The surface that the binder covers on this target, a DUF1573 domain-containing protein from Bacteroides, is built mostly from loops, with a short stretch of helix at one side and strand residues between. Much of it is greasy, with polar groups scattered among the apolar ones. The binder is a nanobody, a single antibody domain that makes contact mainly through three loops, CDR1, CDR2 and CDR3. Every structure, contact and binding effect described here was computed; none was measured.

Target sequence: MNDMNLNGPLLYSIFLWLFVSVTSCSHRTSQNQENNVFTAQVTFNDSIHDFGTFSSDNPTQKYIFFFMNRSNVPAVILNVTPSCRCISTEYTREVVLPGKSGKVEVTFDGTKSAVGYFDKSVQIRMNSPHTYTLNIKGHME

Starting nanobody sequence: QVQLVESGGGLVQAGGSLRLSCAASGFTFPIEVTYWYRQAPGKEREWVAAIVRSSGRTEYADSVKGRFTISRDNAKNTVYLQMNSLKPEDTAVYYCYVYAGRNYWGQGTQVTVSA

Folding the sequences together gives this model.
């Protein structure tokens, strides 16, 4: 007559293993990873610049943000949107190849801003789902 | 149906020319940049050329600069790759690619350059 009482650690281990393996539900298969292999992605050397304190008698302040294309896809800046009319931009218009660098020059025109502290942003859109935000700040007195 | 269709591939002798086309249809988002890629047997897919459709700005891989010209006809929603002074090392399947909300690849067109 077969013994129906299986008390071995092997049977307990098999039972636990089957029980645990049934409930793992990762319904998120990231199909975005395959799509993102072929999308442009850049890295900025910095994303925030503080002009510090400066005089309204010298109200124009400039800074260049550099980026590198970290993807295997050529990157293109499609538009650059400042948060303020006090900001103008010049930027790399050419296609930026993988491993190459580009730039965004930001000019703050203090004649179009009140004296005091400011914190302004610049939004960069590329041919990519990634969106980039740069910040400039300072104190004009 | 959203698709990209390449055409114009074939067999050509070294020094010859081919013109590839990439026709886009069914897109609901604007196509802003169109790329040409190529893949030789046993190699990874490599970028060849790009064009910004609104401005006409172009860029090329060093290996094709001066020999290949990318252009567009926005009325036909088509991008071209004019390939001149072809070399055996240009032998590959050529793909067009866009990002327009997601990645879109054409099926590819074979280019074979004989010595």
């Amino acid at each position: 007559m077969n013994d129906m009482n299986l008390n071995g650690p092997l049977l307990y281990s098999i039972f636990l293993w089957l029980f645990v393996s049934v409930t793992s539900c990762s319904h998120r298969t990231s199909q975005n990873q395959e799509n993102n292999v072929f999308t442009a992605q850049v890295t900025f050397n910095d994303s925030i610049h503080d002009f510090g304190t400066f005089s309204s008698d010298n109200p124009t302040q400039k800074y260049i943000f550099f980026f590198m294309n970290r993807s295997n896809v050529p990157a293109v800046i499609l538009n650059v949107t400042p948060s303020c009319r006090c900001i103008s931009t010049e930027y790399t218009r050419e296609v930026v190849l993988p491993g190459k660098s580009g730039k965004v020059e930001v000019t703050f025109d203090g004649t179009k801003s009140a004296v005091g502290y400011f914190d302004k942003s610049v939004q960069i859109r590329m041919n990519s789902p990634h969106t980039y935000t740069l910040n400039i700040k300072g104190h004009m007195e | 149906q959203v698709q990209l269709v390449e055409s114009g591939g074939g067999l050509v002798q070294a020094g010859g020319s081919l013109r590839l086309s990439c026709a886009a249809s069914g897109f609901t988002f604007p196509i802003e940049v169109t790329y040409w890629y190529r893949q030789a047997p046993g190699k990874e897919r490599e970028w060849v050329a790009a064009i910004v459709r609104s401005s006409g700005r172009t860029e090329y891989a060093d290996s094709v600069k001066g020999r290949f010209t990318i252009s567009r006809d926005n009325a036909k929603n088509t991008v071209y790759l004019q390939m001149n002074s072809l070399k055996p090392e240009d032998t590959a399947v050529y793909y067009c690619y866009v990002y327009a909300g997601r990645n879109y690849w054409g099926q590819g067109t074979q280019v074979t350059v004989s010595a």

Binder residues are numbered sequentially along the chain shown, not by an antibody scheme. In the starting model, CDR1 lay over the middle of the patch: E32 packed against the target's L78, V33 against V76 and N127, and Y35 against V73 and P74, with a hydrogen bond to the backbone of P74. In CDR2, E59 rested on the target's V95 and L97. In CDR3, Y99 covered N127, S128 and P129, while N103 sat against N35 on the helix. Two framework tryptophans completed the interface, W47 on P74 and W105 on F38. This nanobody was the first parent sequence.

The first mutant was E32D, in CDR1, where E32 packed on the target's L78. The mutation likely makes the nanobody a looser binder than the parent sequence, which was therefore kept. The model did not settle on a trustworthy pose, so D32 has no contacts to report. Aspartate keeps the negative charge on a shorter side chain, so reduced reach is a possible factor, but one that could not be checked.

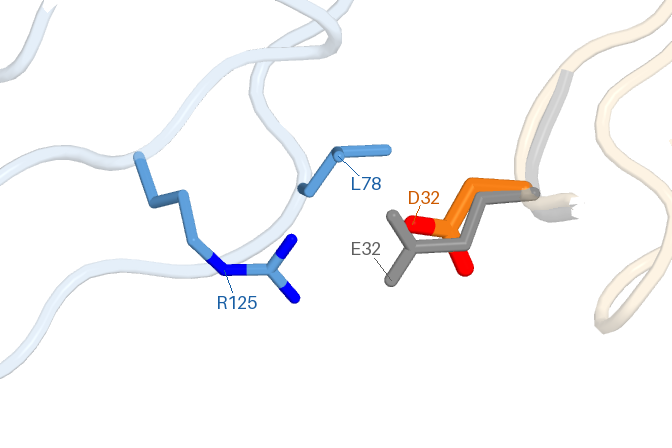
E32D in CDR1 near the target's L78 and R125, with the old side chain in gray, the new one in orange and the target's residues in blue. The close-ups each come from a single predicted structure, whose polar contacts are dashed; a bond that most other predictions lack is treated as absent in the text.

The next mutant, V33L, changed the neighboring CDR1 position, where V33 packed on the target's V76 and N127. The thing to know about V33L on this parent is that it is predicted to weaken the interaction with the target. The parent stayed in place. No reliable pose came with the prediction. Both side chains are apolar and leucine is only slightly larger, so the available contacts leave the result unexplained.

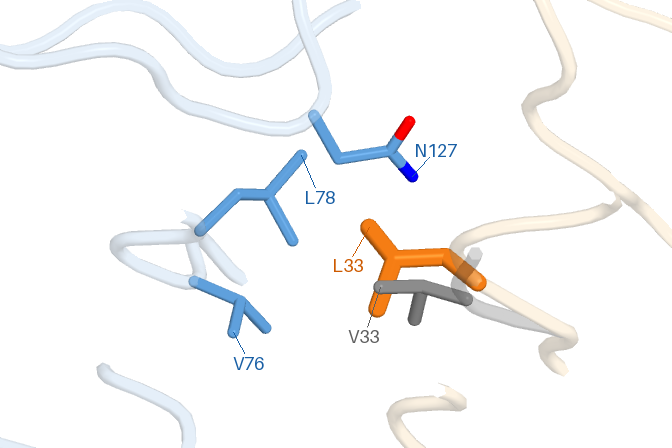
V33L in CDR1 with the target's V76, L78 and N127.

V33P + Y35H + E59T altered three contact residues together. V33 touched V76 and N127, Y35 packed on V73 and P74 and bonded to the backbone of P74, and E59 lay against V95 and L97, all on the target. Swap in these three mutations and the nanobody ends up, by prediction, a weaker binder, so the parent was unchanged. None of the new residues could be placed with confidence. Histidine is smaller than tyrosine and threonine lacks glutamate's charge, but the mutations came together and the blame cannot be divided.

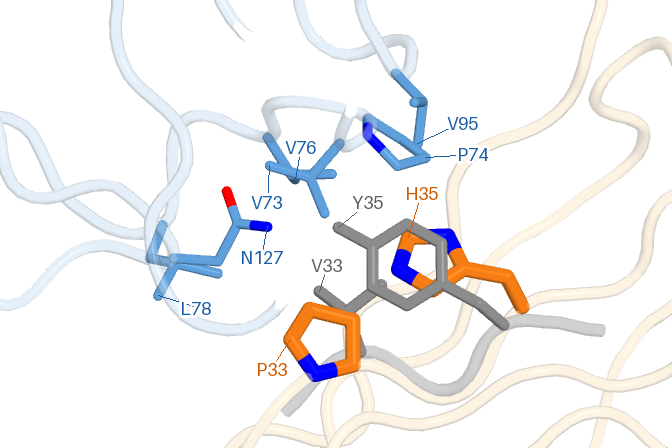
V33P and Y35H in CDR1 with the target's V73, P74, V76, L78, V95 and N127.

Y35N + Y99E + N103F came next. Y35 held the target's V73 and P74 as before, Y99 packed on N127, S128 and P129, and N103 packed on N35. It would seem from the model that this combination leaves affinity for the target lower, and the parent was retained. The predicted pose was too uncertain to give new contacts. Two aromatic rings were lost and one was added elsewhere, which may have disturbed the packing, though no single mutation can be held responsible.

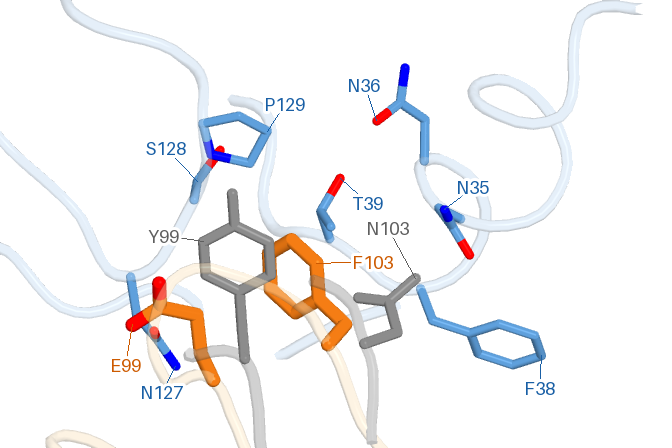
Y99E and N103F in CDR3 with the target's N35, N36, F38, T39, N127, S128 and P129.

V33L + R57P + E59D combined a CDR1 mutation with two in CDR2. V33 packed on the target's V76 and N127, R57 had no steady target contact, and E59 packed on V95 and L97. For this mutant, we'd expect binding to be stronger than the parent's, and all three mutations were carried forward. The modelled pose shifted. L33 kept V76 and N127, P57 packed on R93, and D59 packed on V95 while bonding to its backbone. Elsewhere, Y99 gained L78 and a hydrogen bond to the backbone of S128 but lost P129, N103 gained a bond to the backbone of F38, and Y35 lost V73. V33L alone had been predicted to weaken the original parent, so the gain probably depended on the CDR2 mutations or on the combination; the trials do not say which.

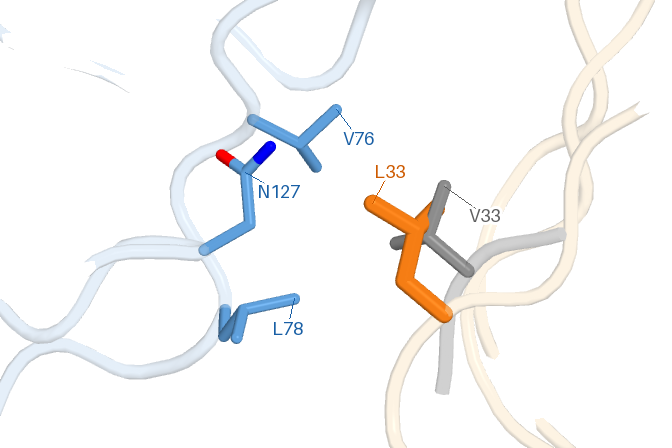
V33L in CDR1 with the target's V76, L78 and N127.

On this new parent, P57V + D59S + Y99G changed two CDR2 residues and one in CDR3. P57 packed on the target's R93, D59 held V95 by packing and a backbone hydrogen bond, and Y99 packed on L78, N127 and S128 while bonding to the backbone of S128. The short version for this mutant: likely much worse binding. The parent remained as it was. No dependable pose emerged. Glycine has no side chain to replace tyrosine's ring, which may have contributed, but the effect belongs to all three mutations.

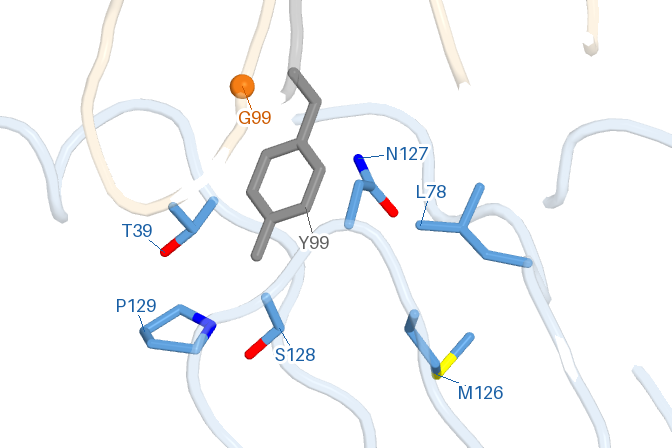
Y99G in CDR3 with the target's T39, L78, M126, N127, S128 and P129.

Y99T tested that CDR3 position by itself, replacing the tyrosine that covered the target's L78, N127 and S128 and bonded to the backbone of S128. The mutation likely makes the nanobody a much looser binder than the parent sequence, which was kept. The contacts of T99 could not be modelled reliably. Threonine has a hydroxyl group but no aromatic ring, so the loss of broad apolar packing is a reasonable inference.

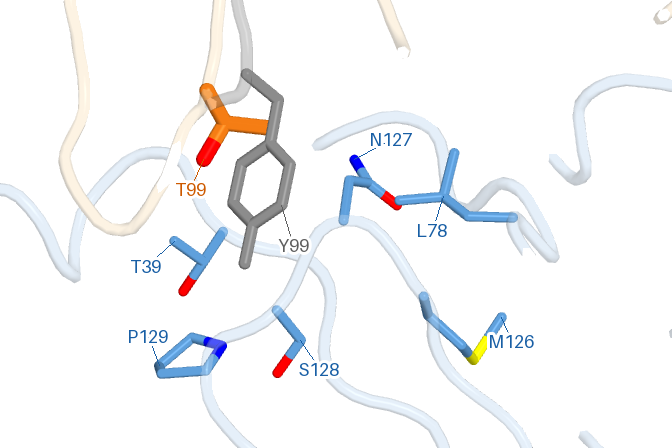
Y99T in CDR3 with the target's T39, L78, M126, N127, S128 and P129.

Y99E made another single change to the same tyrosine, with its packing on the target's L78, N127 and S128 and its bond to the backbone of S128. The thing to know about Y99E is that it is predicted to weaken the interaction with the target greatly. The parent did not change. E99 had no trustworthy placement. Glutamate replaces an aromatic ring with a flexible, charged chain, which probably suits the greasy part of this site poorly.

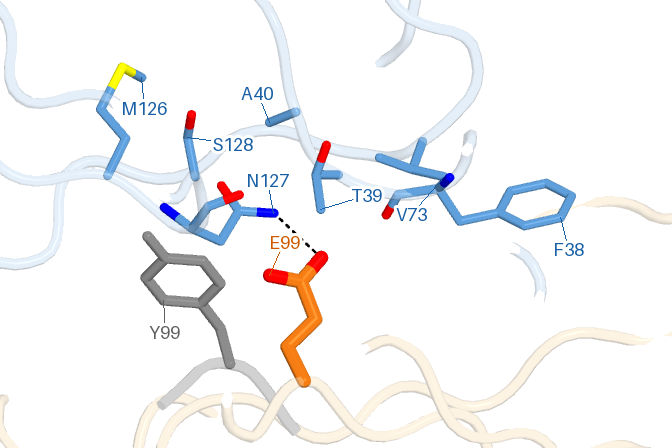
Y99E in CDR3 with the target's F38, T39, A40, V73, M126, N127 and S128.

Y99F removed only the hydroxyl group from that tyrosine, whose ring packed on the target's L78, N127 and S128 and whose side chain bonded to the backbone of S128. Swap in Y99F and the nanobody ends up, in the model, a stronger binder; it became the new parent. F99 kept all three packing contacts but gave up the bond to S128. Elsewhere, the binder's Y35 gained a hydrogen bond to N127, R45 a salt bridge with E34, and Y97 a bond to the backbone of F38. The likely lesson is that the ring matters more here than the hydroxyl.

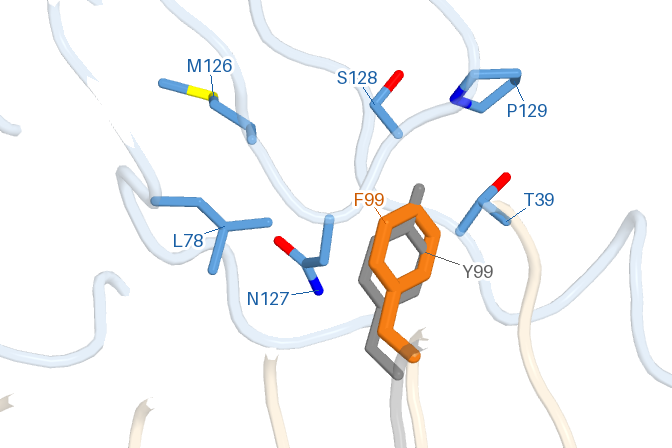
Y99F in CDR3 with the target's T39, L78, M126, N127, S128 and P129.

Y35W + Y97F + F99V altered three aromatic positions. Y35 packed on the target's P74 and V76 and bonded to N127 and to the backbone of P74; Y97 bonded to the backbone of F38; F99 packed on L78, N127 and S128. It would seem from the predictions that the combination leaves affinity for the target far lower, so the parent stood. The new side chains had no reliable pose. The mutations removed two tyrosine hydroxyls and one aromatic ring, any of which may have mattered, but their effects cannot be separated.

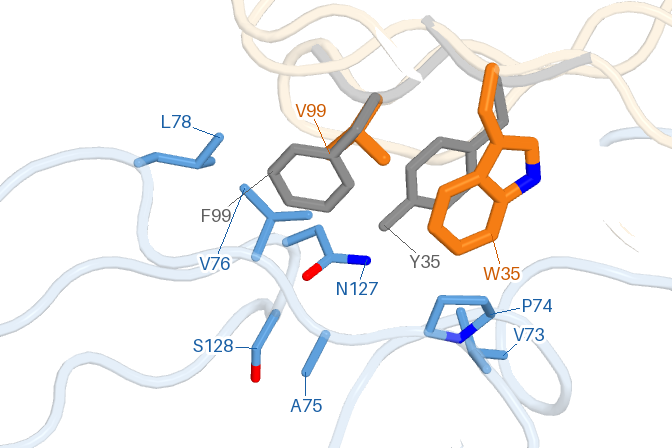
Y35W in CDR1 and F99V in CDR3 with the target's V73, P74, A75, V76, L78, N127 and S128.

P57I + D59W + Y104I moved the focus back toward CDR2. P57 packed on the target's R93, D59 packed on V95 and bonded to its backbone, and Y104, in CDR3, had no steady target contact. For this mutant, we'd expect binding to be much weaker than the parent's, and none of its mutations was retained. The model offered no firm contacts for the replacements. Tryptophan is far bulkier than aspartate and lacks its charge, a plausible source of trouble, though the other two mutations may also have contributed.

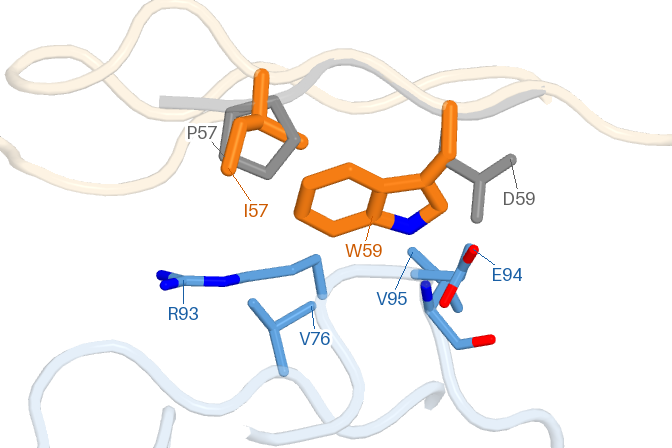
P57I and D59W in CDR2 with the target's V76, R93, E94 and V95.

E32D was then made on the current parent, in which E32 packed on the target's L78 and formed a salt bridge with R125. The short version for E32D here: likely worse binding, with the parent kept. D32 retained both contacts in the model. The losses appeared elsewhere, in the binder's R45 salt bridge with E34 and P57's packing on R93. They may account for the result, although why a one-carbon shortening should affect them is unclear.

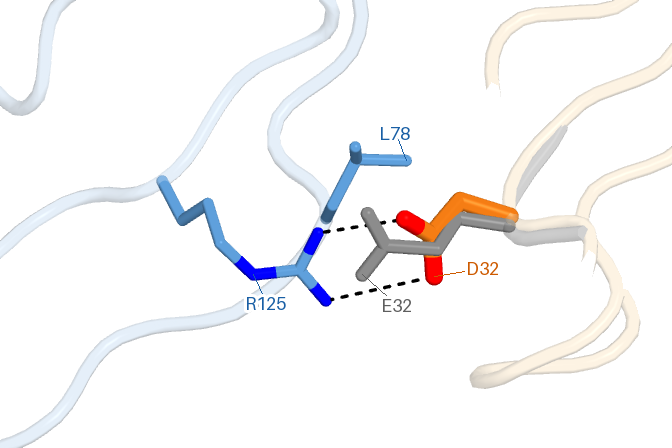
E32D in CDR1 with the target's L78 and R125.

F99R replaced the CDR3 phenylalanine that packed on the target's L78, N127 and S128. The mutation likely makes the nanobody a much looser binder than its parent, which was retained. R99 could not be positioned with confidence. Arginine is long enough to fill space, but it is charged and has no aromatic ring, so it is probably a poor substitute beside L78.

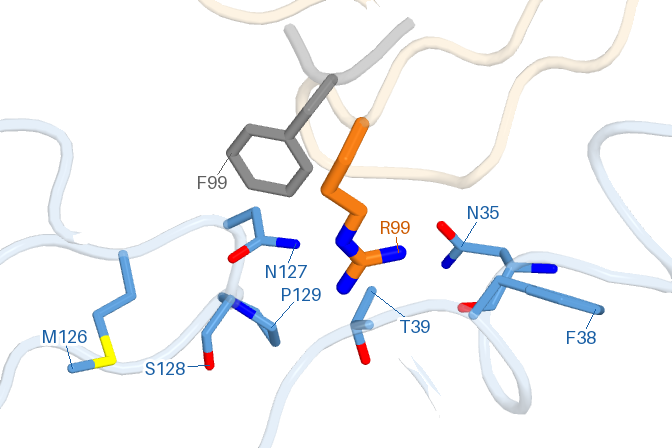
F99R in CDR3 with the target's N35, F38, T39, M126, N127, S128 and P129.

E32D + V52I + F99D joined changes in all three loops. E32 contacted the target's L78 and R125, V52 packed on V76, and F99 packed on L78, N127 and S128. The thing to know about this combination is that it is predicted to weaken the interaction with the target greatly, so the parent was unaltered. Its pose was not dependable. Exchanging an apolar ring for a small charged group at position 99 may have been costly, but this mutant does not isolate that change.

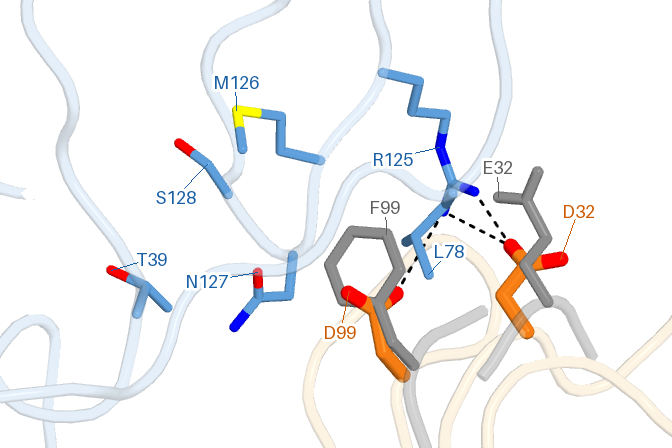
E32D in CDR1 and F99D in CDR3 with the target's T39, L78, R125, M126, N127 and S128.

F99N addressed the same phenylalanine alone, with its packing on the target's L78, N127 and S128. Swap in F99N and the nanobody ends up, by prediction, a much weaker binder; F99 stayed in the parent. No secure contacts were found for N99. Asparagine is uncharged but small and polar, so the loss of the apolar ring is the likeliest explanation.

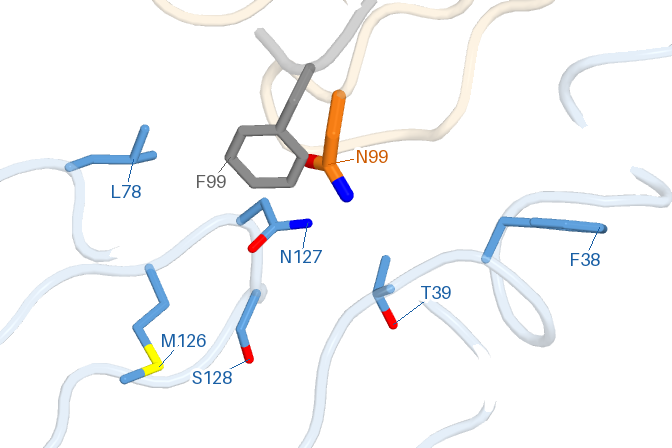
F99N in CDR3 with the target's F38, T39, L78, M126, N127 and S128.

N103A shortened a CDR3 side chain that packed on the target's N35 and bonded to the backbone of N35 and F38. It would seem from the model that N103A leaves affinity for the target higher, and the mutation was carried forward. A103 packed on F38, as did the binder's Y97, while F99 added a contact with T39. The R45 salt bridge with E34 and P57's contact with R93 disappeared. A small apolar side chain probably suits F38 better than a polar one, enough to offset the lost bonds.

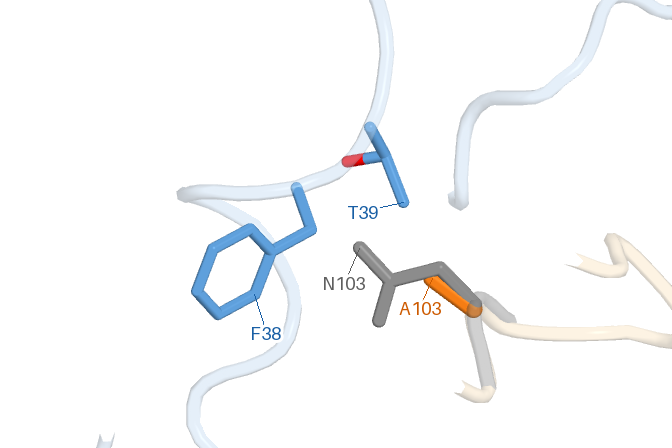
N103A in CDR3 with the target's F38 and T39.

E32D was made on this parent too, where E32 again packed on the target's L78 and paired with R125. For this mutant, we'd expect binding to be on par with the parent's, so E32 was left in place. D32 kept both contacts. Both acids carry the negative charge that can pair with R125, which fits the lack of change.

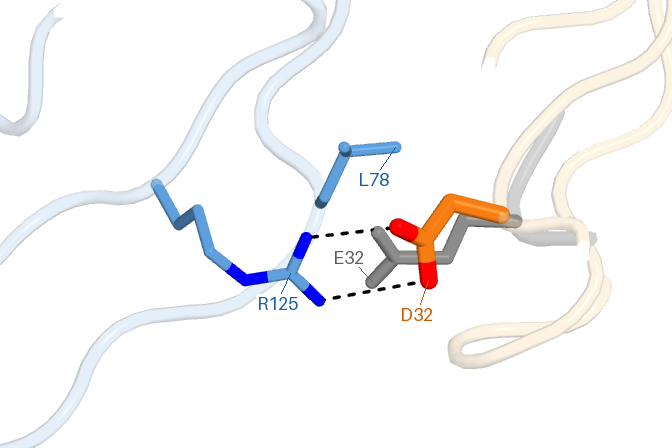
E32D in CDR1 with the target's L78 and R125.

L33I exchanged one apolar CDR1 residue for another of equal size; L33 packed on the target's V76 and N127. The short version for L33I: likely worse binding, and L33 was kept. I33 held both contacts and added L78, so the contact pattern does not explain the decline. The different branching of the side chain may matter, but that is only a guess.

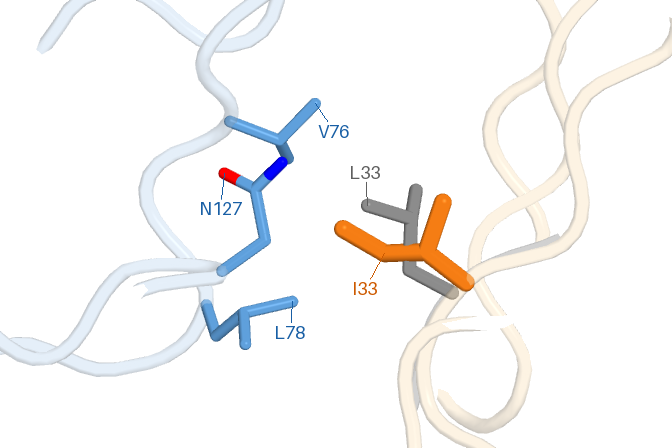
L33I in CDR1 with the target's V76, L78 and N127.

The best design was therefore the parent carrying V33L, R57P, E59D, Y99F and N103A, predicted to bind far more strongly than the starting nanobody.

Final nanobody sequence: QVQLVESGGGLVQAGGSLRLSCAASGFTFPIELTYWYRQAPGKEREWVAAIVRSSGPTDYADSVKGRFTISRDNAKNTVYLQMNSLKPEDTAVYYCYVFAGRAYWGQGTQVTVSA

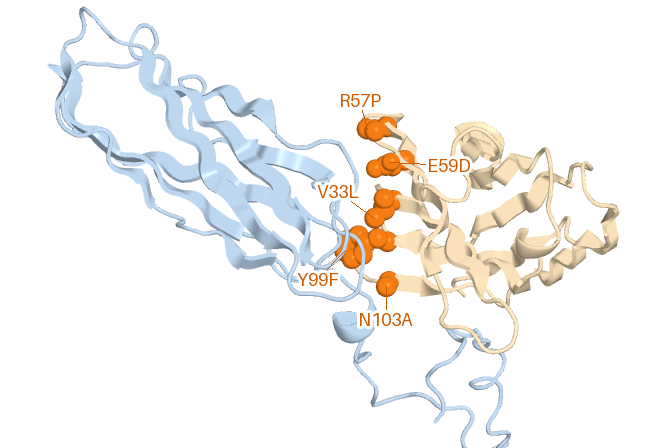
The whole final complex, with the target in pale blue, the binder in pale orange and the side chains that differ from the start as orange spheres.

What this target wants from a binder, as far as the predictions show, is an apolar, aromatic CDR3 supported by a few well-placed polar contacts. Position 99 gave the clearest lesson. The predictions favor phenylalanine over tyrosine there, packed on the target's T39, L78, N127 and S128. Threonine, glutamate, arginine and asparagine were each predicted to be much worse on their own; glycine, valine and aspartate appeared only in failing combinations. At position 103, small, apolar alanine was favored beside F38. Phenylalanine was tried there only alongside other mutations, so its own effect is unknown.

In CDR1, position 32 calls for an acid near L78 and R125. Glutamate is the safer choice, since aspartate alone never improved the prediction and once merely matched it. Leucine at position 33 works in the final setting, but its benefit depends on context, and similar side chains are not interchangeable there. Y35 is worth keeping for its packing on P74 and V76 and its hydrogen bonds, though its replacements were never tested alone. The same caution applies to Y97, which packs on F38 and bonds to its backbone.

In CDR2, D59 packs on V95 and bonds to its backbone. It arrived with two other mutations, and threonine, serine and tryptophan failed there only in combinations, so the preference for a short acid is tentative. P57 is less certain still, because its contact with R93 vanished in the final model. The framework tryptophans W47, over P74, V95 and L97, and W105, on F38, were never varied but are sensible to preserve. Above all, the predictions advise against placing charged or small polar side chains at position 99, and against judging any mutation apart from the parent that carries it.